Researcher: The target is a type II toxin-antitoxin system RelE/ParE family toxin from Xanthobacter: MSFRLRATARRNIETIDAYLRAESPAAAVRTASRFLSTFERLSLFPYSGEPSSRPGVRVTAVPGTRYIVTYRVLPTRDVEVIAVIHSAQNRKT

The starting nanobody is: QVQLQESGGGLVQAGGSLRLSCAASGSDFSSYLMGWYRQAPGKLRELVAAITSNGEPLYADSVKGRFTISRDNAKNTVYLQMNSLKAEDTAVYYCNARRTLYGGSYKYWGQGTQVTVSS

Predicted starting complex, target first:
Amino acid sequence: MSFRLRATARRNIETIDAYLRAESPAAAVRTASRFLSTFERLSLFPYSGEPSSRPGVRVTAVPGTRYIVTYRVLPTRDVEVIAVIHSAQNRKT
Amino acid sequence: QVQLQESGGGLVQAGGSLRLSCAASGSDFSSYLMGWYRQAPGKLRELVAAITSNGEPLYADSVKGRFTISRDNAKNTVYLQMNSLKAEDTAVYYCNARRTLYGGSYKYWGQGTQVTVSS
Repeated sequence: MSFRLRATARRNIETIDAYLRAESPAAAVRTASRFLSTFERLSLFPYSGEPSSRPGVRVTAVPGTRYIVTYRVLPTRDVEVIAVIHSAQNRKT
Repeated sequence: QVQLQESGGGLVQAGGSLRLSCAASGSDFSSYLMGWYRQAPGKLRELVAAITSNGEPLYADSVKGRFTISRDNAKNTVYLQMNSLKAEDTAVYYCNARRTLYGGSYKYWGQGTQVTVSS
């Protein structure tokens, strides 16, 4: 089992990284490593996130950050990361 | 290429403890998701514990509270401290290294170390 990033998730990560590097290069490095660690967790425990209001889409927090990951579990049991968004943008929680 | 060498297996009484080590050769150890898997005779290999590249430990439900995974990036080594061992923990334990880069992944396995828990 593995993970892959949808184009939207890749763009989210790049935008977040650029913003953080302008403010604090150390924070950018820490945040990138926390994203990767979360994706690694999902690759081993695909159902460790919670179901969302959208059928087949799951969500999980990125520990130590204000970001959440939306993702789905493919028929192969691989994880597709759909988006990485700030928790304030997850309005129905 | 990464080579993994497990050590620390052996025979132990139920309730006892063992510490497994896995030494990795090759570069970029800190970038790997490291894991311990086990396989008992006639069963599928199953995940026991993993530790992410950022150091987050993860455990199968059957070992939570009894096993502790850790890594030492300076020594290129991952450890599994196994406490309160049960007969059901008897298996060959395999070290695993995984790295996922932009949709690709690489997996490496050690040759395994036998853990036998007598009741």

Modeller: Every structure here, and every gain, loss or lack of change in binding, is computed rather than measured.

Researcher: Numbering sequentially along each chain, nanobody L58 in CDR2 rests against target R41 and F45. What does L58W do?

Modeller: Predicted binding is much weaker, and the mutant has no reliable placement on the target. Tryptophan may be too bulky here. The starting design remains the reference, our best so far.

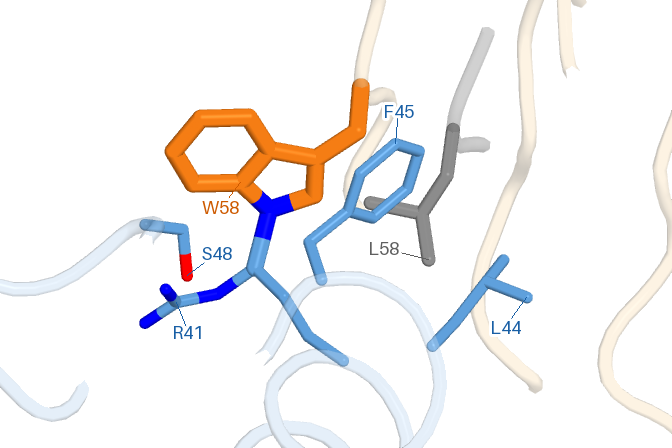
L58W beside target R41, L44, F45 and S48, with the old side chain gray, the new one orange and target residues blue. Here and below, any dashes link polar atoms that lie close in one sampled model; a bond that most other predictions lack is treated as absent in the text.

Researcher: In CDR3, Y102 lies against target R10. What about Y102Q?

Modeller: Predicted binding is about the same, so the reference stays. Glutamine only grazes R10, suggesting that the tyrosine's packing contributes little.

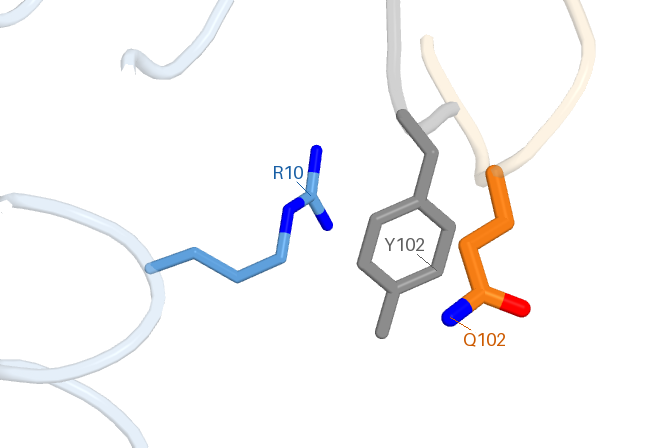
Y102Q with target R10.

Researcher: N54 in CDR2 hydrogen-bonds to target S33 and touches S33 and S37. In CDR3, R98 bonds to the backbone of target M1, and T100 touches target F3. How does N54D+R98G+T100I fare?

Modeller: It has far weaker predicted binding. No dependable pose emerges, so contacts cannot tell us which substitution is responsible, although glycine necessarily gives up the arginine side chain's bonding.

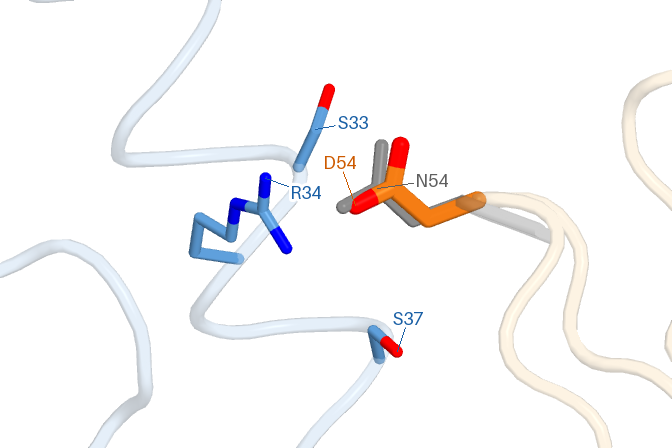
N54D with target S33, R34 and S37.

Researcher: N54Q+E56W+T100W changes two of those positions plus E56 in CDR2, which hydrogen-bonds to target S37 and forms a salt bridge with R41. What happens?

Modeller: Predicted binding is much weaker. Q54 touches target S33 and makes a backbone hydrogen bond with S37. W56 covers target R34, S37, T38 and P63, while W100 meets target S2, F3 and L36. The salt bridge disappears, as does a bond from binder S53 to target E40, so the added packing may not repay the lost polar contacts.

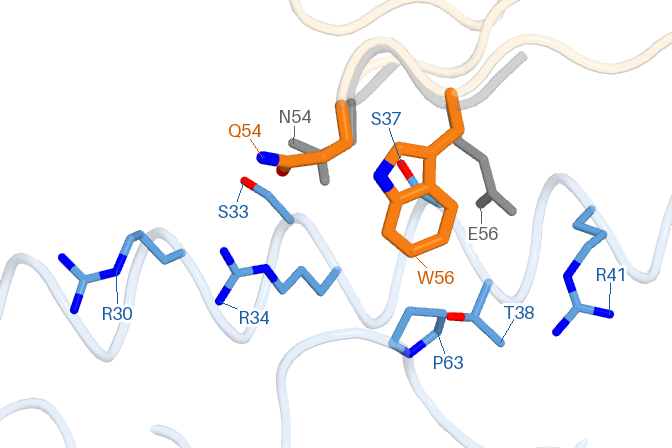
N54Q+E56W with target R30, S33, R34, S37, T38, R41 and P63.

Researcher: S53 in CDR2 hydrogen-bonds to target E40, including through the backbone. And S53H?

Modeller: Predicted binding is stronger, and this mutant becomes the reference. Histidine keeps the E40 bonds, adds one to target S33, and packs along S33, L36, S37 and E40. Binder N54 trades its packing for a bond to target S37, and binder E56 loses its salt bridge. A ring that can both pack and hydrogen-bond probably suits this partly polar helix face.

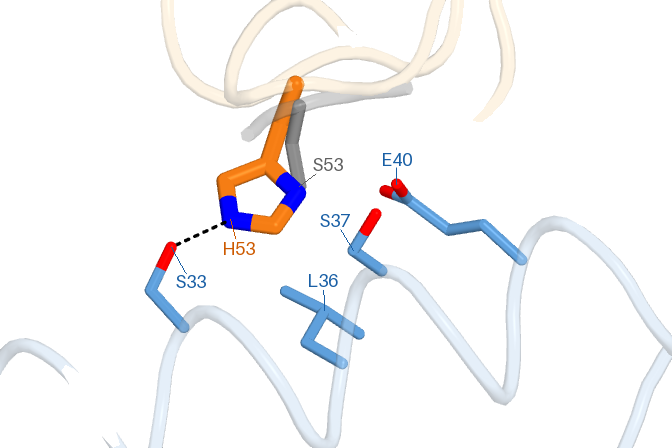
S53H with target S33, L36, S37 and E40.

Researcher: In CDR3, T100 touches target F3, G104 has no consistent contact, and K107 brushes target M1. What comes of T100F+G104L+K107D?

Modeller: Stronger predicted binding, so all three join H53 in the reference. F100 lies against target S2, F3 and E40, while L104 and D107 make no lasting contact. The phenyl ring's broader packing is a plausible reason, but no substitution is isolated here.

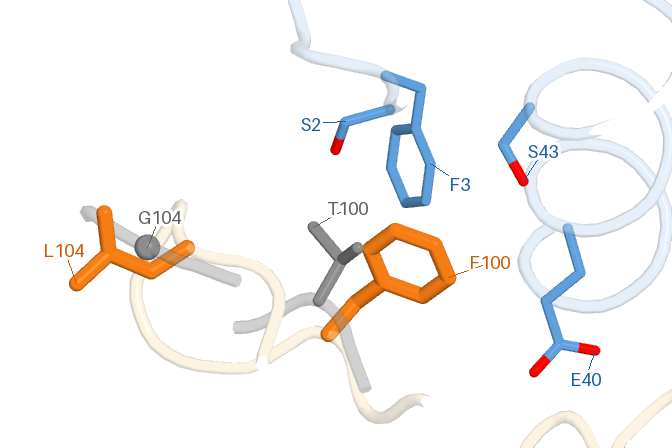
T100F+G104L with target S2, F3, E40 and S43.

Researcher: Binder L58 still rests on target R41 and F45. What does L58D give?

Modeller: Predicted binding becomes far weaker, with no convincing pose. Although aspartate could in principle pair with R41, losing the nonpolar cover over F45 probably matters more.

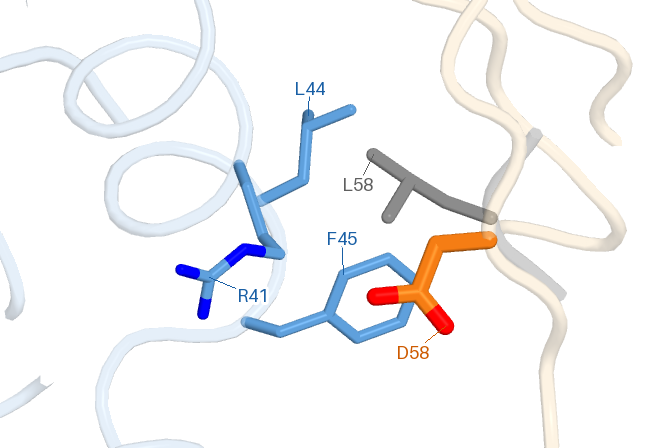
L58D with target R41, L44 and F45.

Researcher: Binder H53 spans target S33, L36, S37 and E40, N54 bonds to target S33 and S37, and R98 bonds to target M1. How about H53T+N54D+R98Q?

Modeller: This mutant is predicted to bind much more weakly. Its placement is uncertain, leaving no contacts to interpret. Removing the helpful histidine may contribute, as may shifting the charge in the negative direction near target E40.

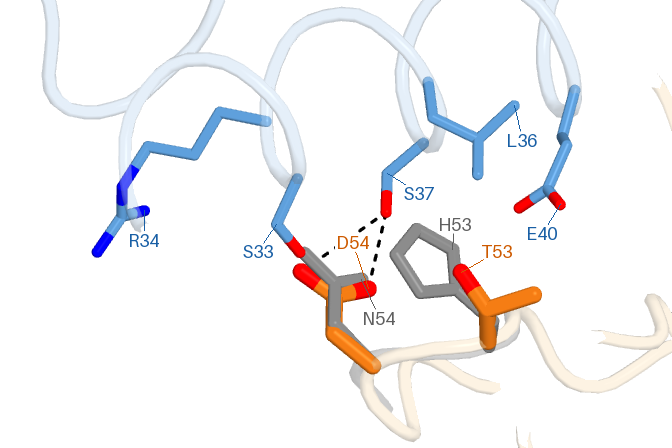
H53T+N54D with target S33, R34, L36, S37 and E40.

Researcher: H53T+N54D+F100T keeps R98 and instead replaces the ring lying on target S2, F3 and E40. What is the result?

Modeller: Predicted binding is again much weaker. T53 holds only target E40, D54 touches target S33 without the asparagine's hydrogen bonds, and T100 reaches only target F3. The smaller footprint probably explains the loss, though the three effects cannot be separated.

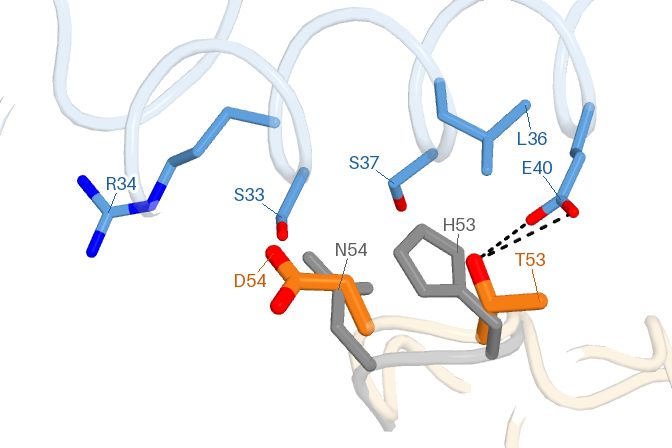
H53T+N54D beside target S33, R34, L36, S37 and E40.

Researcher: In CDR2, A50 grazes target L44, T52 bonds to target S37 and touches E40, and Y59 grazes target F45. What about A50P+T52I+Y59K?

Modeller: Far weaker binding is predicted, and no trustworthy pose results. Proline might distort the strand leading into the loop, and isoleucine lacks threonine's hydroxyl, but neither explanation is tested separately.

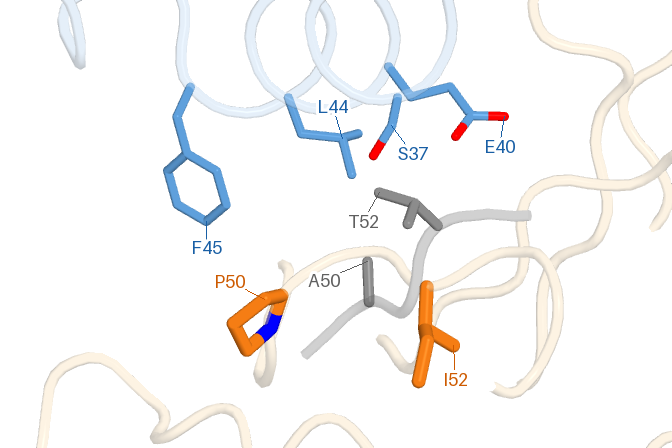
A50P+T52I, overlaid on the reference pose, with target S37, E40, L44 and F45.

Researcher: Binder L58 contacts target R41 and F45, while binder Y102 now has no steady partner. What does L58Y+Y102G do?

Modeller: It makes predicted binding stronger, and both substitutions enter the reference. Y58 keeps the leucine's partners, and G102 makes a backbone hydrogen bond to target R10. Binder A50 now packs against target L44, and binder R98 bonds to the side chain and backbone of target S43. Bonds from binder T52 and E56 to target S37, and from N54 to target S33, are lost. Glycine may let CDR3 settle differently, but the tyrosine could also contribute.

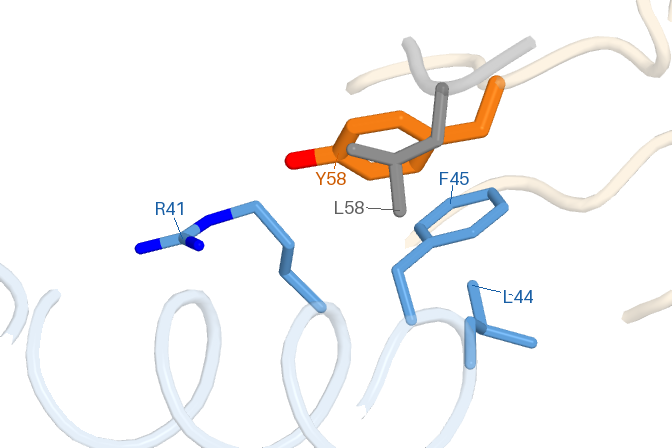
L58Y with target R41, L44 and F45.

Researcher: In this reference, N54 bonds to target S37, and F100 nestles among target F3, L36, F39, E40 and S43. How does N54Y+F100I compare?

Modeller: Its predicted binding is much weaker. Y54 touches S37 without the hydrogen bond, and I100 keeps the ring's partners except S43. New bonds from binder R98 and S105 to target S2 do not compensate. The lost polar bond, a poorer fit of branched isoleucine, or both could be responsible.

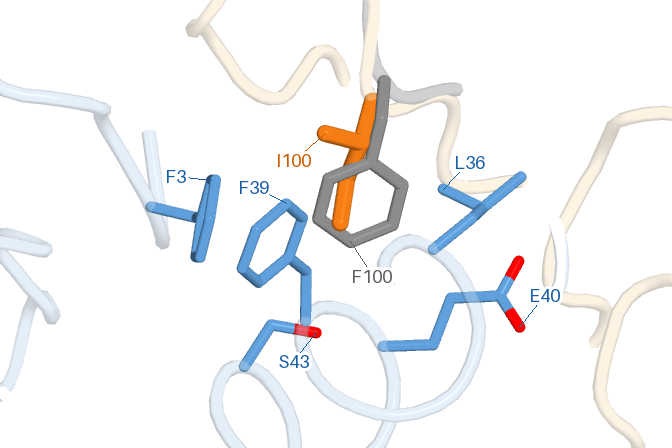
F100I with target F3, L36, F39, E40 and S43.

Researcher: What if Y58, lying on target R41 and F45, is changed by Y58H?

Modeller: Predicted binding is essentially unchanged, and the reference keeps tyrosine. Histidine packs against target L44 and F45, suggesting that a moderately sized ring covering F45 is enough, even without the R41 contact.

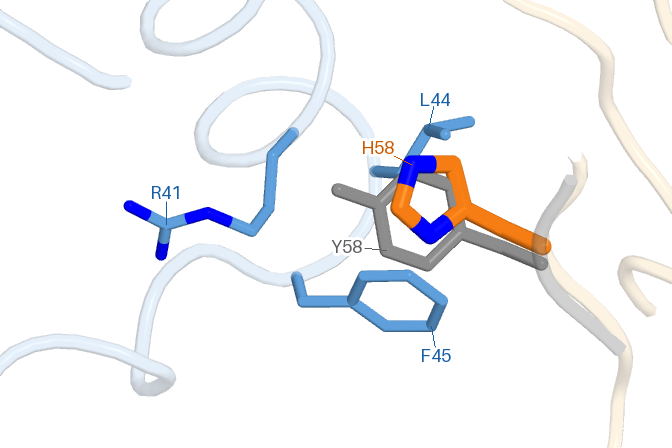
Y58H with target R41, L44 and F45.

Researcher: S105 in CDR3 touches target F3 and bonds to its backbone through both backbone and side chain. What follows from S105Y?

Modeller: Weaker predicted binding. Tyrosine packs against target F3, F39, E40 and S43 and bonds to the E40 backbone, but the F3 hydrogen bonds vanish. Binder F100 loses target S43, while binder Y58 gains target L44. The large ring probably disrupts the backbone pairing and competes for the patch F100 occupies.

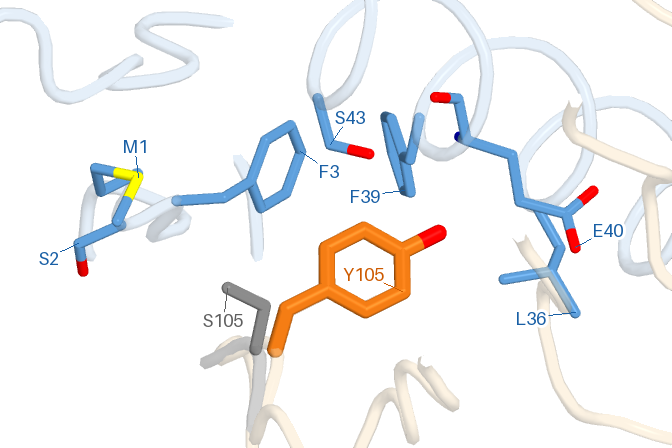
S105Y with target M1, S2, F3, L36, F39, E40 and S43.

Researcher: Binder H53 bonds to target S33 and E40, Y58 covers target R41 and F45, and R98 bonds to target S43. What about H53N+Y58K+R98E?

Modeller: Predicted binding is far weaker, and the pose is unresolved. Lysine near target R41 and glutamate near target E40 could both be repelled, and asparagine offers less packing surface than histidine, but these remain inferences.

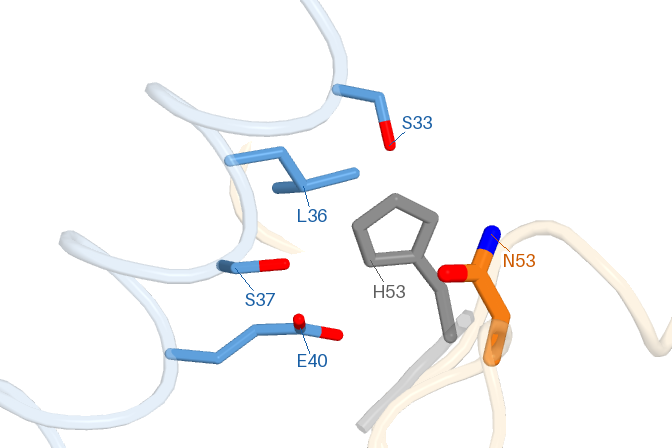
H53N, overlaid on the reference pose, with target S33, L36, S37 and E40.

Researcher: L33 in CDR1 rests on target E40 and L44, Y58 on target R41 and F45, and D107 just brushes target M1. How does L33H+Y58W+D107F fare?

Modeller: Binding is predicted to be much weaker, with no reliable placement. Tryptophan at 58 is already unfavorable alone in the starting design and may suffice here, so we learn little about the other substitutions.

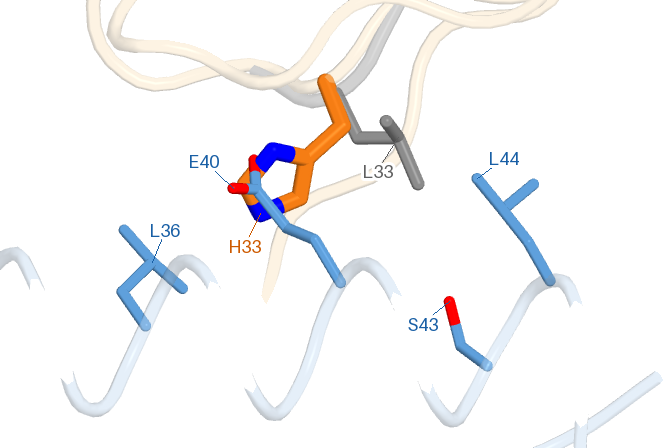
L33H, overlaid on the reference pose, with target L36, E40, S43 and L44.

Researcher: Which design comes out best overall?

Modeller: The one carrying S53H+L58Y+T100F+Y102G+G104L+K107D, with a confidently modelled interface and much stronger predicted binding than the start: QVQLQESGGGLVQAGGSLRLSCAASGSDFSSYLMGWYRQAPGKLRELVAAITHNGEPYYADSVKGRFTISRDNAKNTVYLQMNSLKAEDTAVYYCNARRFLGGLSYDYWGQGTQVTVSS

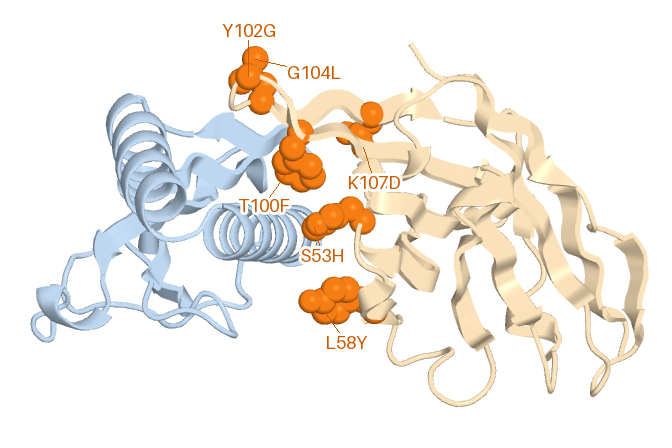
The final complex, with the target pale blue, the binder pale orange and side chains that differ from the start as orange spheres.

Researcher: What does this target want from a binder?

Modeller: The predictions favor covering the target's helix face from S33 to L44 while pairing with its N-terminal strand. On the helix, histidine at binder position 53 has the clearest support, combining packing with hydrogen bonds, and N54 beside it bonds to target S37. The best design also places phenylalanine at 100 among target F3, L36 and F39, and arginine at 98 against target S43, although neither is tested alone.

Target L44 and F45 are covered by binder L33, L47, A50 and position 58, where leucine, tyrosine or histidine fits. Along the strand, small residues appear suitable: binder G103 and S105 pair with the backbones of target L5 and F3, with L104 resting on target R4 between them and G102 bonding to nearby target R10.

The predictions disfavor tryptophan or aspartate at 58 and tyrosine at 105. Every combination replacing binder H53, N54 or R98 also has much weaker predicted binding, so those are best kept, and extra bulk deserves caution wherever it displaces backbone hydrogen bonds.